Tuning a helical minibinder against a scallop acetyltransferase

The target is a diamine acetyltransferase 2-like protein from the scallop family, Pectinidae, and the sequence used here may be just one domain of it. The site is a largely hydrophobic helical surface, edged by charged residues and neighbouring loops.

Target sequence: MSEFTIRRADEEDKEEIYRMCVVNICATLRQKELAKFSDDVVTTTPESLRRDRKFYESFVVEASPNTDAASKSLIGYALYYYSFSSWDGRSAFLNDIYVCPKHRGKGIGSTLLKRVAQDVVENGCVLLEWCVLNYNTSAIEFYKSKGAIDLTETDRIHVYRLPTESLEKLAK

Starting binder, 73 residues in three helices: GDEEELEEIFDKIFDKLEKIAGGDDDEEDYIKELRELLKDFEEKVEEFGFEDNKFFRKIIALIKPFLEFAEKN

Structure prediction before any mutation:
Amino acid sequence: MSEFTIRRADEEDKEEIYRMCVVNICATLRQKELAKFSDDVVTTTPESLRRDRKFYESFVVEASPNTDAASKSLIGYALYYYSFSSWDGRSAFLNDIYVCPKHRGKGIGSTLLKRVAQDVVENGCVLLEWCVLNYNTSAIEFYKSKGAIDLTETDRIHVYRLPTESLEKLAK
Amino acid sequence: GDEEELEEIFDKIFDKLEKIAGGDDDEEDYIKELRELLKDFEEKVEEFGFEDNKFFRKIIALIKPFLEFAEKN
Repeated sequence: MSEFTIRRADEEDKEEIYRMCVVNICATLRQKELAKFSDDVVTTTPESLRRDRKFYESFVVEASPNTDAASKSLIGYALYYYSFSSWDGRSAFLNDIYVCPKHRGKGIGSTLLKRVAQDVVENGCVLLEWCVLNYNTSAIEFYKSKGAIDLTETDRIHVYRLPTESLEKLAK
Repeated sequence: GDEEELEEIFDKIFDKLEKIAGGDDDEEDYIKELRELLKDFEEKVEEFGFEDNKFFRKIIALIKPFLEFAEKN
């Protein structure tokens, strides 16, 4: 008997997704100096998640023991978006994958990643991409065990970002 | 040093965020504690002269709106 279920997020989930997003972003900031050189301001809110819903897809994880409550408690989520590669065609980018700490170690993260992959394949995509920080060696080992390759090492590709001020200046 | 002290406060902030997101029975207490930790963090950022530090600014910009949201919901 499964102790959790995975389903596509709906509009009622945005507040709980936001709560988990903040934790996920804080975990990233806590673990590294990489965030120290970004100029971007975090602007995600439940309202922005609703406003921009056409730009992303999401799955949520519900804990089964909370089924007696008026609303179910979410214990994880994934957030991804579809893209297009001129080299490969239809693609997807996994932006977030998160499981609440007290529910980790139960295969939830693997199951959530699999659900995203299933949706991506069903949508006709040929690949799924994401980033992982250098010092997150356990996540890197996990992804490699699923067959992921490190494009920074294999293709020597640099990822560039034009932050908001510079982007607006260029667009003038 | 001063940066290490701010990072220790941030660690405590993170611990409270995890408890709030986890649906702990003591959520209201954790929200109150988070408010006090954020106040302490902001005061020390000013005291230590780090108002222009992008890392600490990003922490405040993330936590302050979340705390306002959590206090209302």

Every structure and binding outcome here comes from a model, and none has been measured.

At the start, the binder's first and third helices cover a target strip running from Tyr18 through Val22, Ile25 and Cys26 to Leu29, while acidic binder residues pair with the target's Arg19 and Arg30. Each mutant is built on, and compared with, the best design so far, called the working design. All mutations are in the binder.

1. Q: Does changing Leu62 to Met loosen the binder's hold on the target? A: Yes, the predicted hold is weaker. Leu62, in the third helix, sits against the target's Val22, Ile25 and Cys26. Methionine keeps these and also reaches Leu29 and Val42, but touching more does not help. A long, flexible side chain may simply suit this spot poorly, so leucine stays.

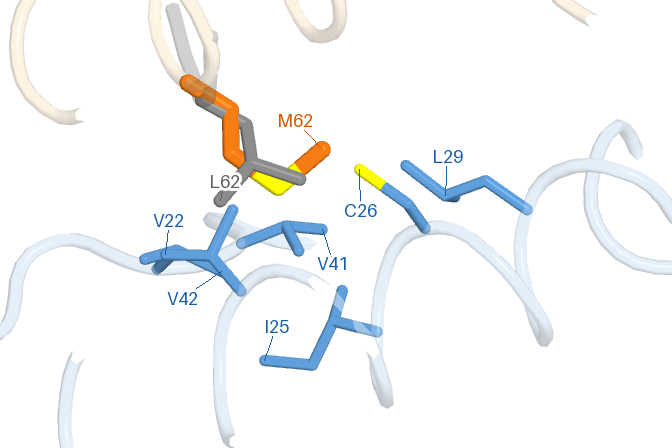
Leu62 to Met, with the old side chain in gray, the new one in orange, and target residues including Val22, Ile25, Cys26, Leu29 and Val42 in blue. Only one of the repeated predictions is pictured each time, with dashes for its possible hydrogen bonds; the description keeps to bonds found in a majority of the models.

2. Q: Is the Leu62 to Val mutant predicted to bind more strongly? A: Yes, it appears to bind more strongly. Of leucine's three target partners, valine keeps only Ile25, and the binder's Lys58 stops resting against target Ser38. The contacts alone don't explain the gain, though a compact side chain may let the helix settle more comfortably. Val62 joins the working design.

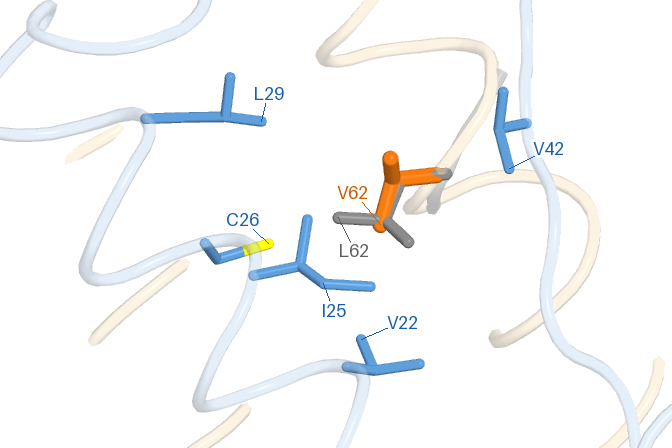
Leu62 to Val beside the target's Val22, Ile25 and Cys26.

3. Q: Were the binder to carry Glu27 to Ala and Val62 to Ala, how would it fare? A: Far worse than the working design, the model predicts. Glu27, in the second helix, gives up salt bridges to the target's Arg19 and Lys72, and Ala62 only grazes Val22, Ile25 and Cys26. Either the lost charge pairing or an underfilled hydrophobic patch could be responsible. Neither mutation is kept.

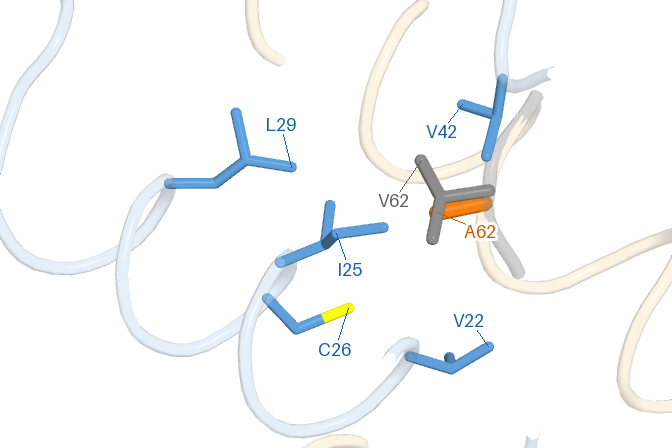
Val62 to Ala near the target's Val22, Ile25 and Cys26.

4. Q: True or false: a mutant with Glu7 to Gln, Phe14 to Tyr and Ala70 to Leu binds about as well as the working design? A: False; it is predicted to bind better. In the first helix, Tyr14 covers the same target residues as phenylalanine: Val23, Cys26, Ala27 and Arg30. Gln7 loses the salt bridge to target Lys32 and just brushes Arg30. Leu70 lightly touches target Arg19, where alanine had no steady contact. These shifts don't reveal which mutation helps, and all three are carried forward.

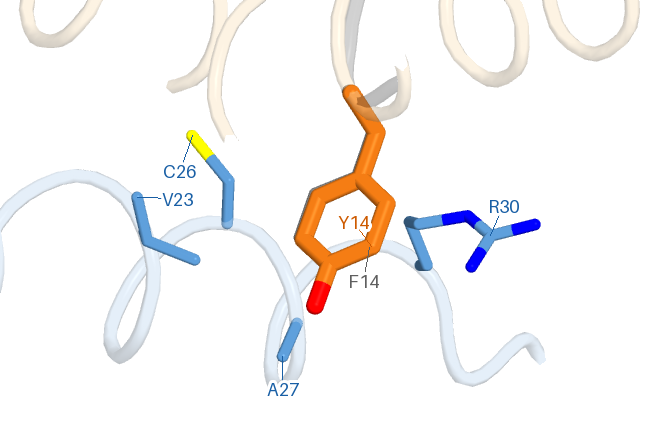
Phe14 to Tyr against the target's Val23, Cys26, Ala27 and Arg30.

5. Q: Do Ile59 to Leu and Phe66 to Leu, both in the third helix, reduce the binder's hold? A: Yes, the predicted hold drops sharply. Leu59 engages target Leu29 more fully than isoleucine did, and Leu66 still meets Tyr18, Arg19 and Val22. In the first helix, however, the binder's Phe10 loses target Leu29 and its Leu17 loses Val22. The pair may disturb how the two helices sit together on the target, and both are dropped.

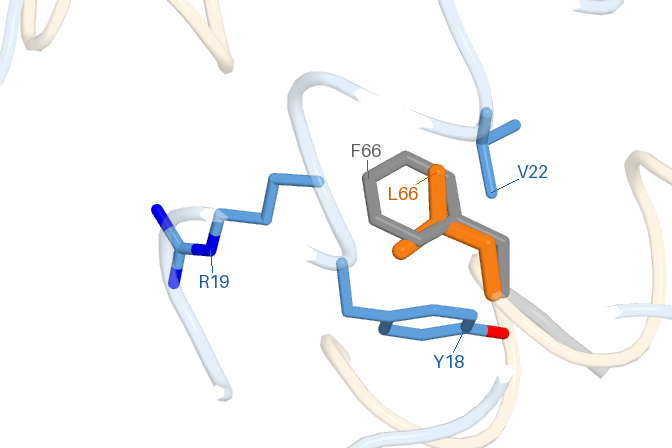
Phe66 to Leu beside the target's Tyr18, Arg19 and Val22.

6. Q: With Gln7 to Glu and Phe55 to Arg, is the binder predicted to bind more strongly? A: Yes, binding appears stronger. Phe55 lay against target Leu29, whereas arginine hydrogen-bonds to that residue's backbone and lies along Lys32. The restored Glu7 also touches Lys32, and the binder's Ile59 now rests on Leu29. A long side chain with a hydrogen-bonding tip plausibly suits the end of the target helix, where backbone carbonyls tend to be free, though Glu7 may share the credit. Both enter the working design.

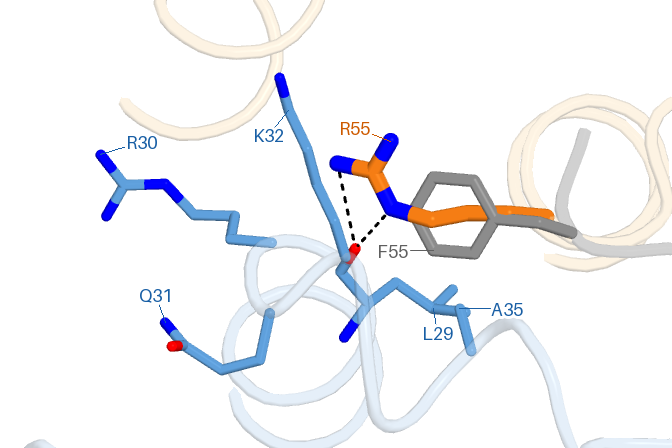
Phe55 to Arg near the target's Leu29, Arg30, Gln31 and Lys32.

7. Q: How would a binder with Glu18 to Met and Phe66 to Glu compare with the working design? A: It is expected to do worse. Glu18 rests on target Pro101, which methionine only skims. Glu66 keeps the target's Tyr18 and Val22 but loses Arg19 despite their opposite charges, and the binder's Phe69 comes off Tyr18. Putting a carboxylate against this hydrophobic surface is a likely cost. Both are set aside.

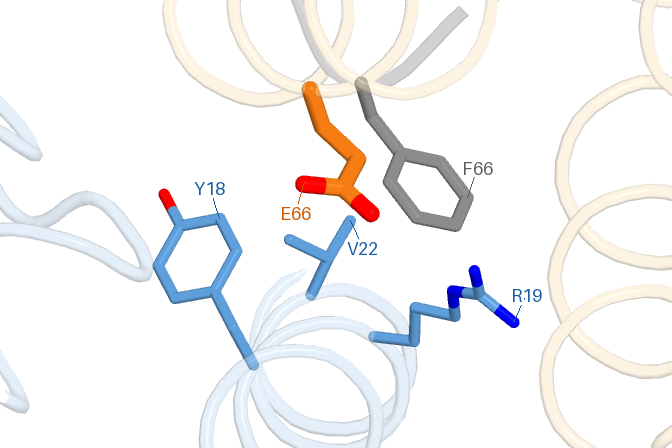
Phe66 to Glu among the target's Tyr18, Arg19 and Val22.

8. Q: Arg57 to Glu with Phe66 to Leu leaves binding about equal: true or false? A: False; predicted binding is weaker. Reversing the charge at 57 removes a salt bridge to Asp40 in the target's acidic loop. Leu66 retains the ring's target neighbours and adds a backbone hydrogen bond to Tyr18, but offers less surface. Either mutation could be the cause, and the working design stands.

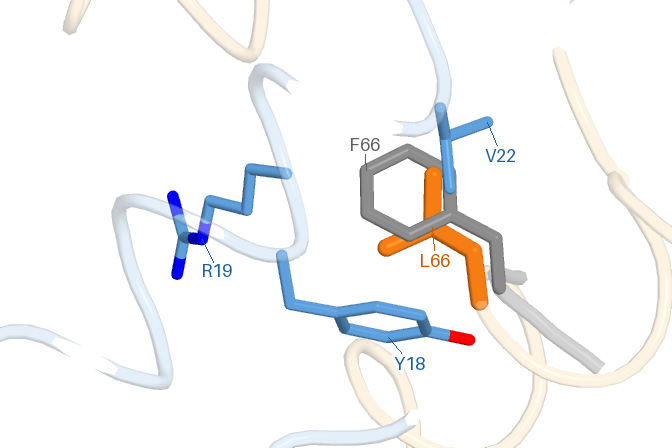
Phe66 to Leu facing the target's Tyr18, Arg19 and Val22.

9. Q: Is the hold reduced by Glu18 to Phe together with Arg55 to Asp? A: Yes, in the model it is greatly reduced. Phe18 touches target Pro101 just as glutamate does. Asp55 loses both the hydrogen bond to the Leu29 backbone and the contact with Lys32, barely reaching target Ala35, and the binder's Ile59 leaves Leu29. A short acid cannot normally donate that bond, which may explain much of the loss. Neither is kept.

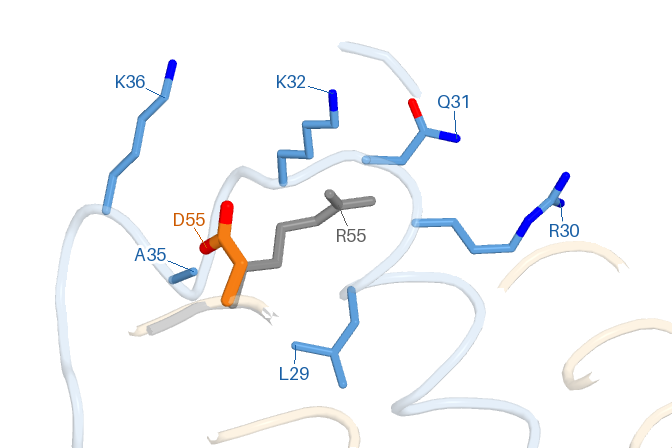
Arg55 to Asp near the target's Leu29, Lys32 and Ala35.

10. Q: Is a mutant combining Arg55 to Asp, Lys58 to Thr and Phe69 to Glu predicted to bind more strongly? A: No, it appears to bind more weakly. Asp55 trades the target's Leu29 and Lys32 for Leu34, and Thr58 keeps Leu29 but loses Val41. Glu69 leaves target Glu15 and sits near Glu47, where like charges may repel. The binder's Ile59 and Ile63 also lose their target contacts. With so much of the third helix affected, no single cause stands out, and all three are dropped.

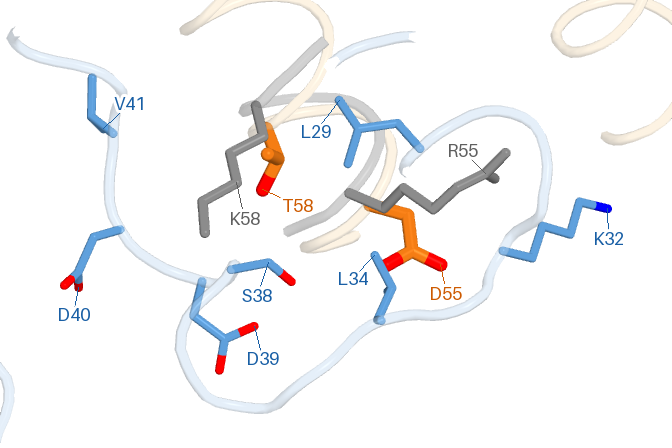
Lys58 to Thr and Arg55 to Asp, with the target's Leu29, Lys32, Leu34 and Val41.

11. Q: Were the binder given Glu7 to Asp and Glu18 to Ala, how would it fare? A: Likely on par with the working design, by prediction. Asp7 stays against target Lys32 and forms a salt bridge with it, while Ala18 loses Pro101 and only brushes Val23. Either these peripheral contacts matter little or the changes cancel. The working design is unchanged.

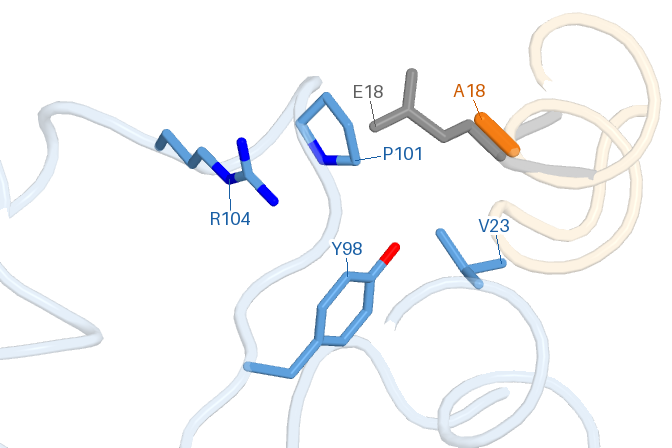
Glu18 to Ala near the target's Val23 and Pro101.

12. Q: True or false: with Phe10 to Ser, Lys58 to Arg and Phe69 to Leu, the binder roughly matches the working design? A: False; its predicted binding is far worse. Phe10 spans the target's Cys26, Leu29 and Arg30, and serine makes no lasting contact. Leu69 keeps target Tyr18 and Pro46 but loses Glu15. Arg58 gives up Val41 and gains hydrogen bonds to the backbone of target Ser38 and Asp39. The hole left by Phe10 is the leading suspect, and none of the three is kept.

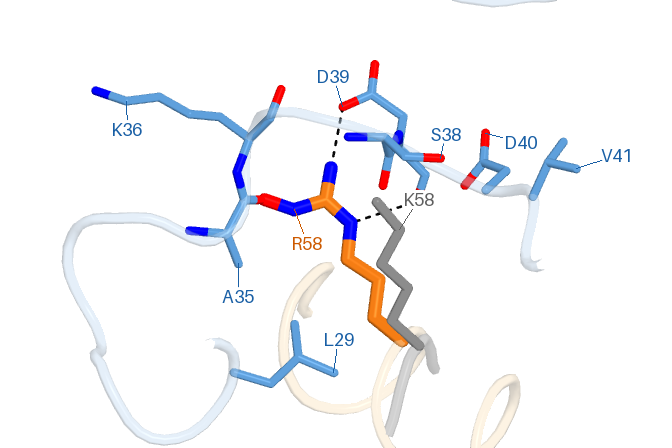
Lys58 to Arg beside the target's Leu29, Ser38, Asp39 and Val41.

13. Q: Do Arg55 to Trp, Ile63 to Phe and Phe69 to Tyr weaken the hold on the target? A: Yes, the computed hold is much weaker. Trp55 preserves arginine's target contacts and adds Ala35, and Tyr69 adds a hydrogen bond to target Glu15. But Phe63 loses isoleucine's contact with target Cys26, and the binder's Leu17 comes away from Val22. The extra bulk may upset the fit of the helices, so this mutant is discarded.

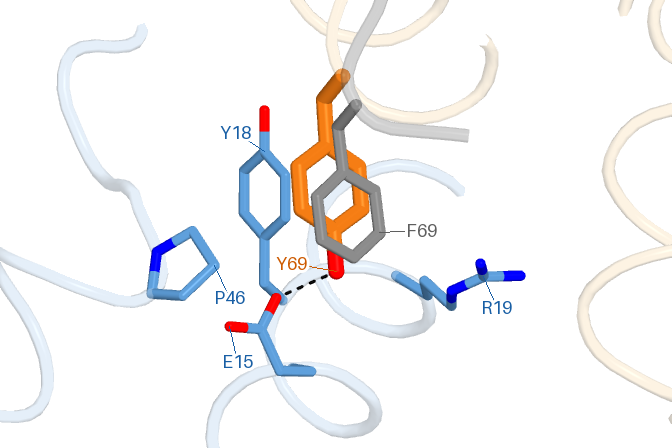
Phe69 to Tyr with the target's Glu15, Tyr18, Arg19 and Pro46.

14. Q: Is the Asp24 to Glu mutant predicted to bind more strongly? A: No, it appears comparable. Asp24, in the loop after the first helix, forms a salt bridge with target Lys102, which the longer glutamate hardly touches. That bridge seems to contribute little, perhaps because water competes for it. Asp24 remains.

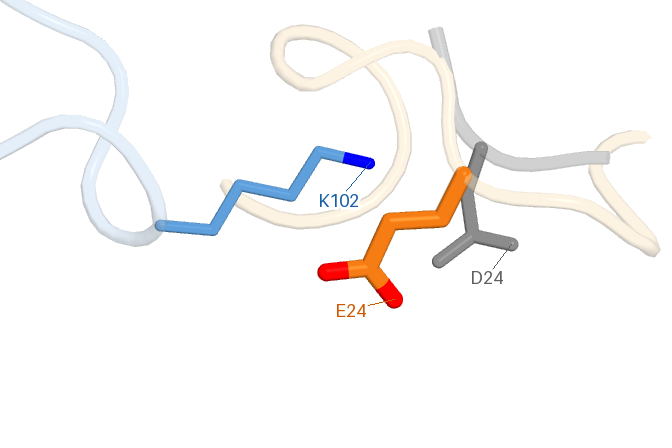
Asp24 to Glu near the target's Lys102.

15. Q: Where would Glu27 to Asp plus Phe66 to Gln leave the binder? A: Behind the working design in predicted binding. Asp27, one carbon shorter, loses the salt bridge to target Arg19. Gln66 still meets Tyr18, Arg19 and Val22, but puts a polar amide where the ring was. The binder's Leu17 also lifts off target Val22 and Cys26. Both mutations are plausible costs, and neither is kept.

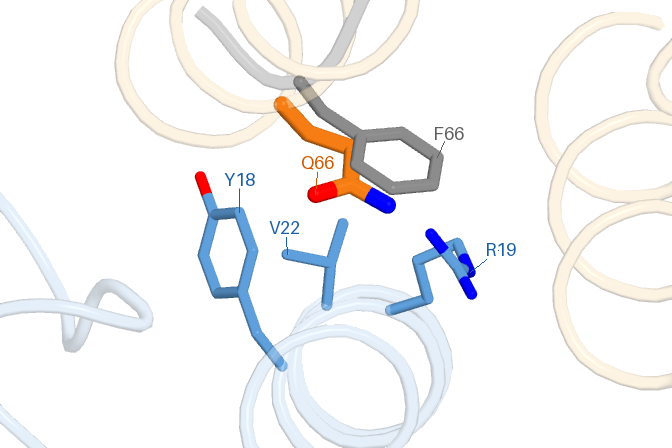
Phe66 to Gln against the target's Tyr18, Arg19 and Val22.

16. Q: A mutant with Arg55 to Lys and Phe66 to Ile binds about as well as the working design: true or false? A: False; the model has it binding far worse. Lys55 keeps the hydrogen bond to target Leu29 but shifts from Lys32 to Ala35. Ile66 touches the same target residues as phenylalanine, yet the binder's Leu17 again loses Val22 and Cys26, and its Glu7 loses Lys32. Swaps that look conservative may still unseat the neighbouring helix. Both are dropped.

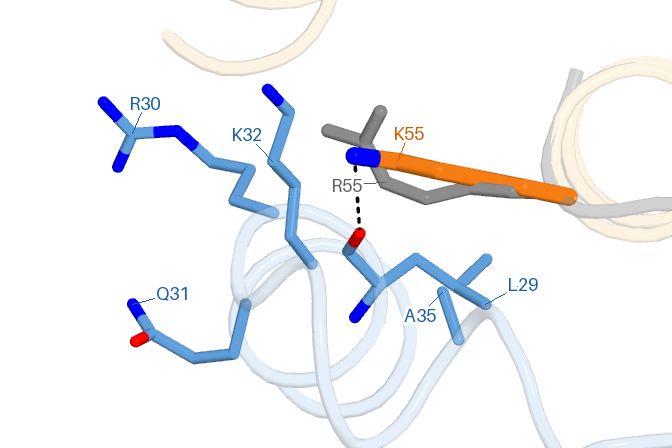
Arg55 to Lys near the target's Leu29, Lys32 and Ala35.

17. Q: Does pairing Arg55 to Tyr with Val62 to Leu reduce the hold? A: Yes, the modelled hold is reduced. Tyr55 keeps the backbone hydrogen bond and lies against the target's Leu29, Lys32 and Ala35, while the binder's Ile59 loses Leu29. Leu62 covers target Val22, Ile25 and Cys26, where valine now meets Ile25 and Thr43. Mutant 2 already favored valine over leucine, so the tyrosine need not be to blame. The working design stands.

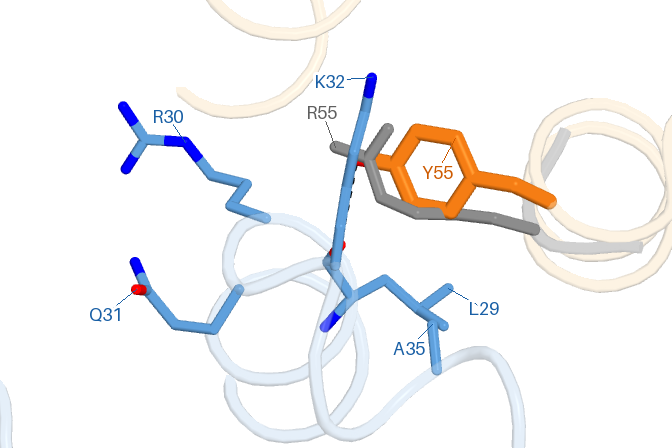
Arg55 to Tyr beside the target's Leu29, Lys32 and Ala35.

18. Q: Are Asp11 to Ser, Glu18 to Val and Lys58 to Arg together predicted to strengthen binding? A: No, binding appears about the same. Ser11 gives up the salt bridge to target Arg30, and Val18 stays on Pro101. Arg58 keeps target Leu29 and exchanges Val41 for a hydrogen bond to the Ser38 backbone. These positions seem tolerant, although gains and losses could be cancelling. None is carried forward.

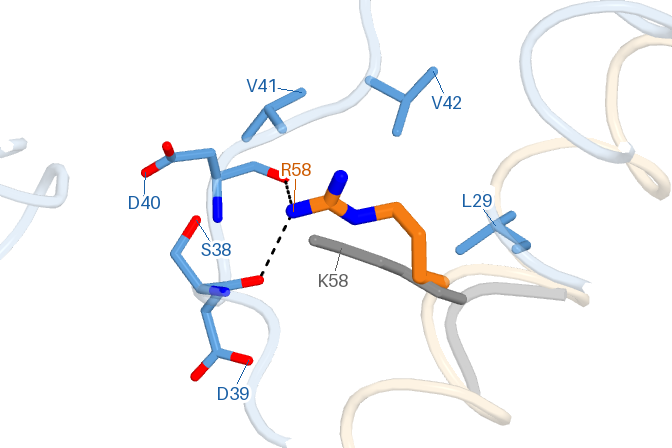
Lys58 to Arg with the target's Leu29, Ser38 and Val41.

The best design overall is mutant 6, which differs from the start by Phe14 to Tyr, Phe55 to Arg, Leu62 to Val and Ala70 to Leu. It is predicted to bind far better than the starting binder, and the model is confident about its interface.

Final sequence: GDEEELEEIFDKIYDKLEKIAGGDDDEEDYIKELRELLKDFEEKVEEFGFEDNKRFRKIIAVIKPFLEFLEKN

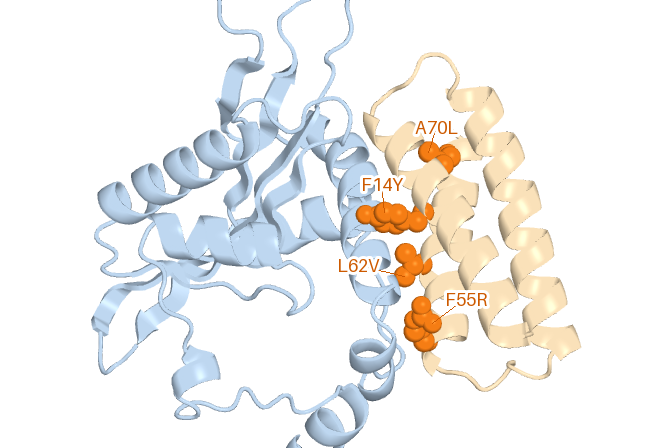
The final complex, with the target in pale blue, the binder in pale orange, and side chains that differ from the start as orange spheres.

So what does this target want? The predictions favor hydrophobic coverage by two binder helices. The first supplies aromatic rings at 10 and 14 over the target's Cys26 and Arg30, with Leu17 on Val22 and Cys26. The third supplies Ile59 on target Leu29, Ile63 on Cys26, and Phe66 and Phe69 around Tyr18. Every mutant replacing Phe10, Phe66 or Phe69 scores worse, though always alongside other mutations. The cleanest evidence is at 62, where compact valine beats leucine and leucine beats methionine.

Around that core, the predictions favor arginine at binder position 55, reaching the target's Leu29 backbone, and glutamate at 27, long enough to pair with target Arg19. Arg57 opposite target Asp40 may also help. Binder positions 7, 11, 18 and 24 look more forgiving. The changes to avoid appear to be shrinking the aromatic rings or trading them for polar groups, putting acids at 55, 66 or 69, and enlarging 62 just to touch more of the target.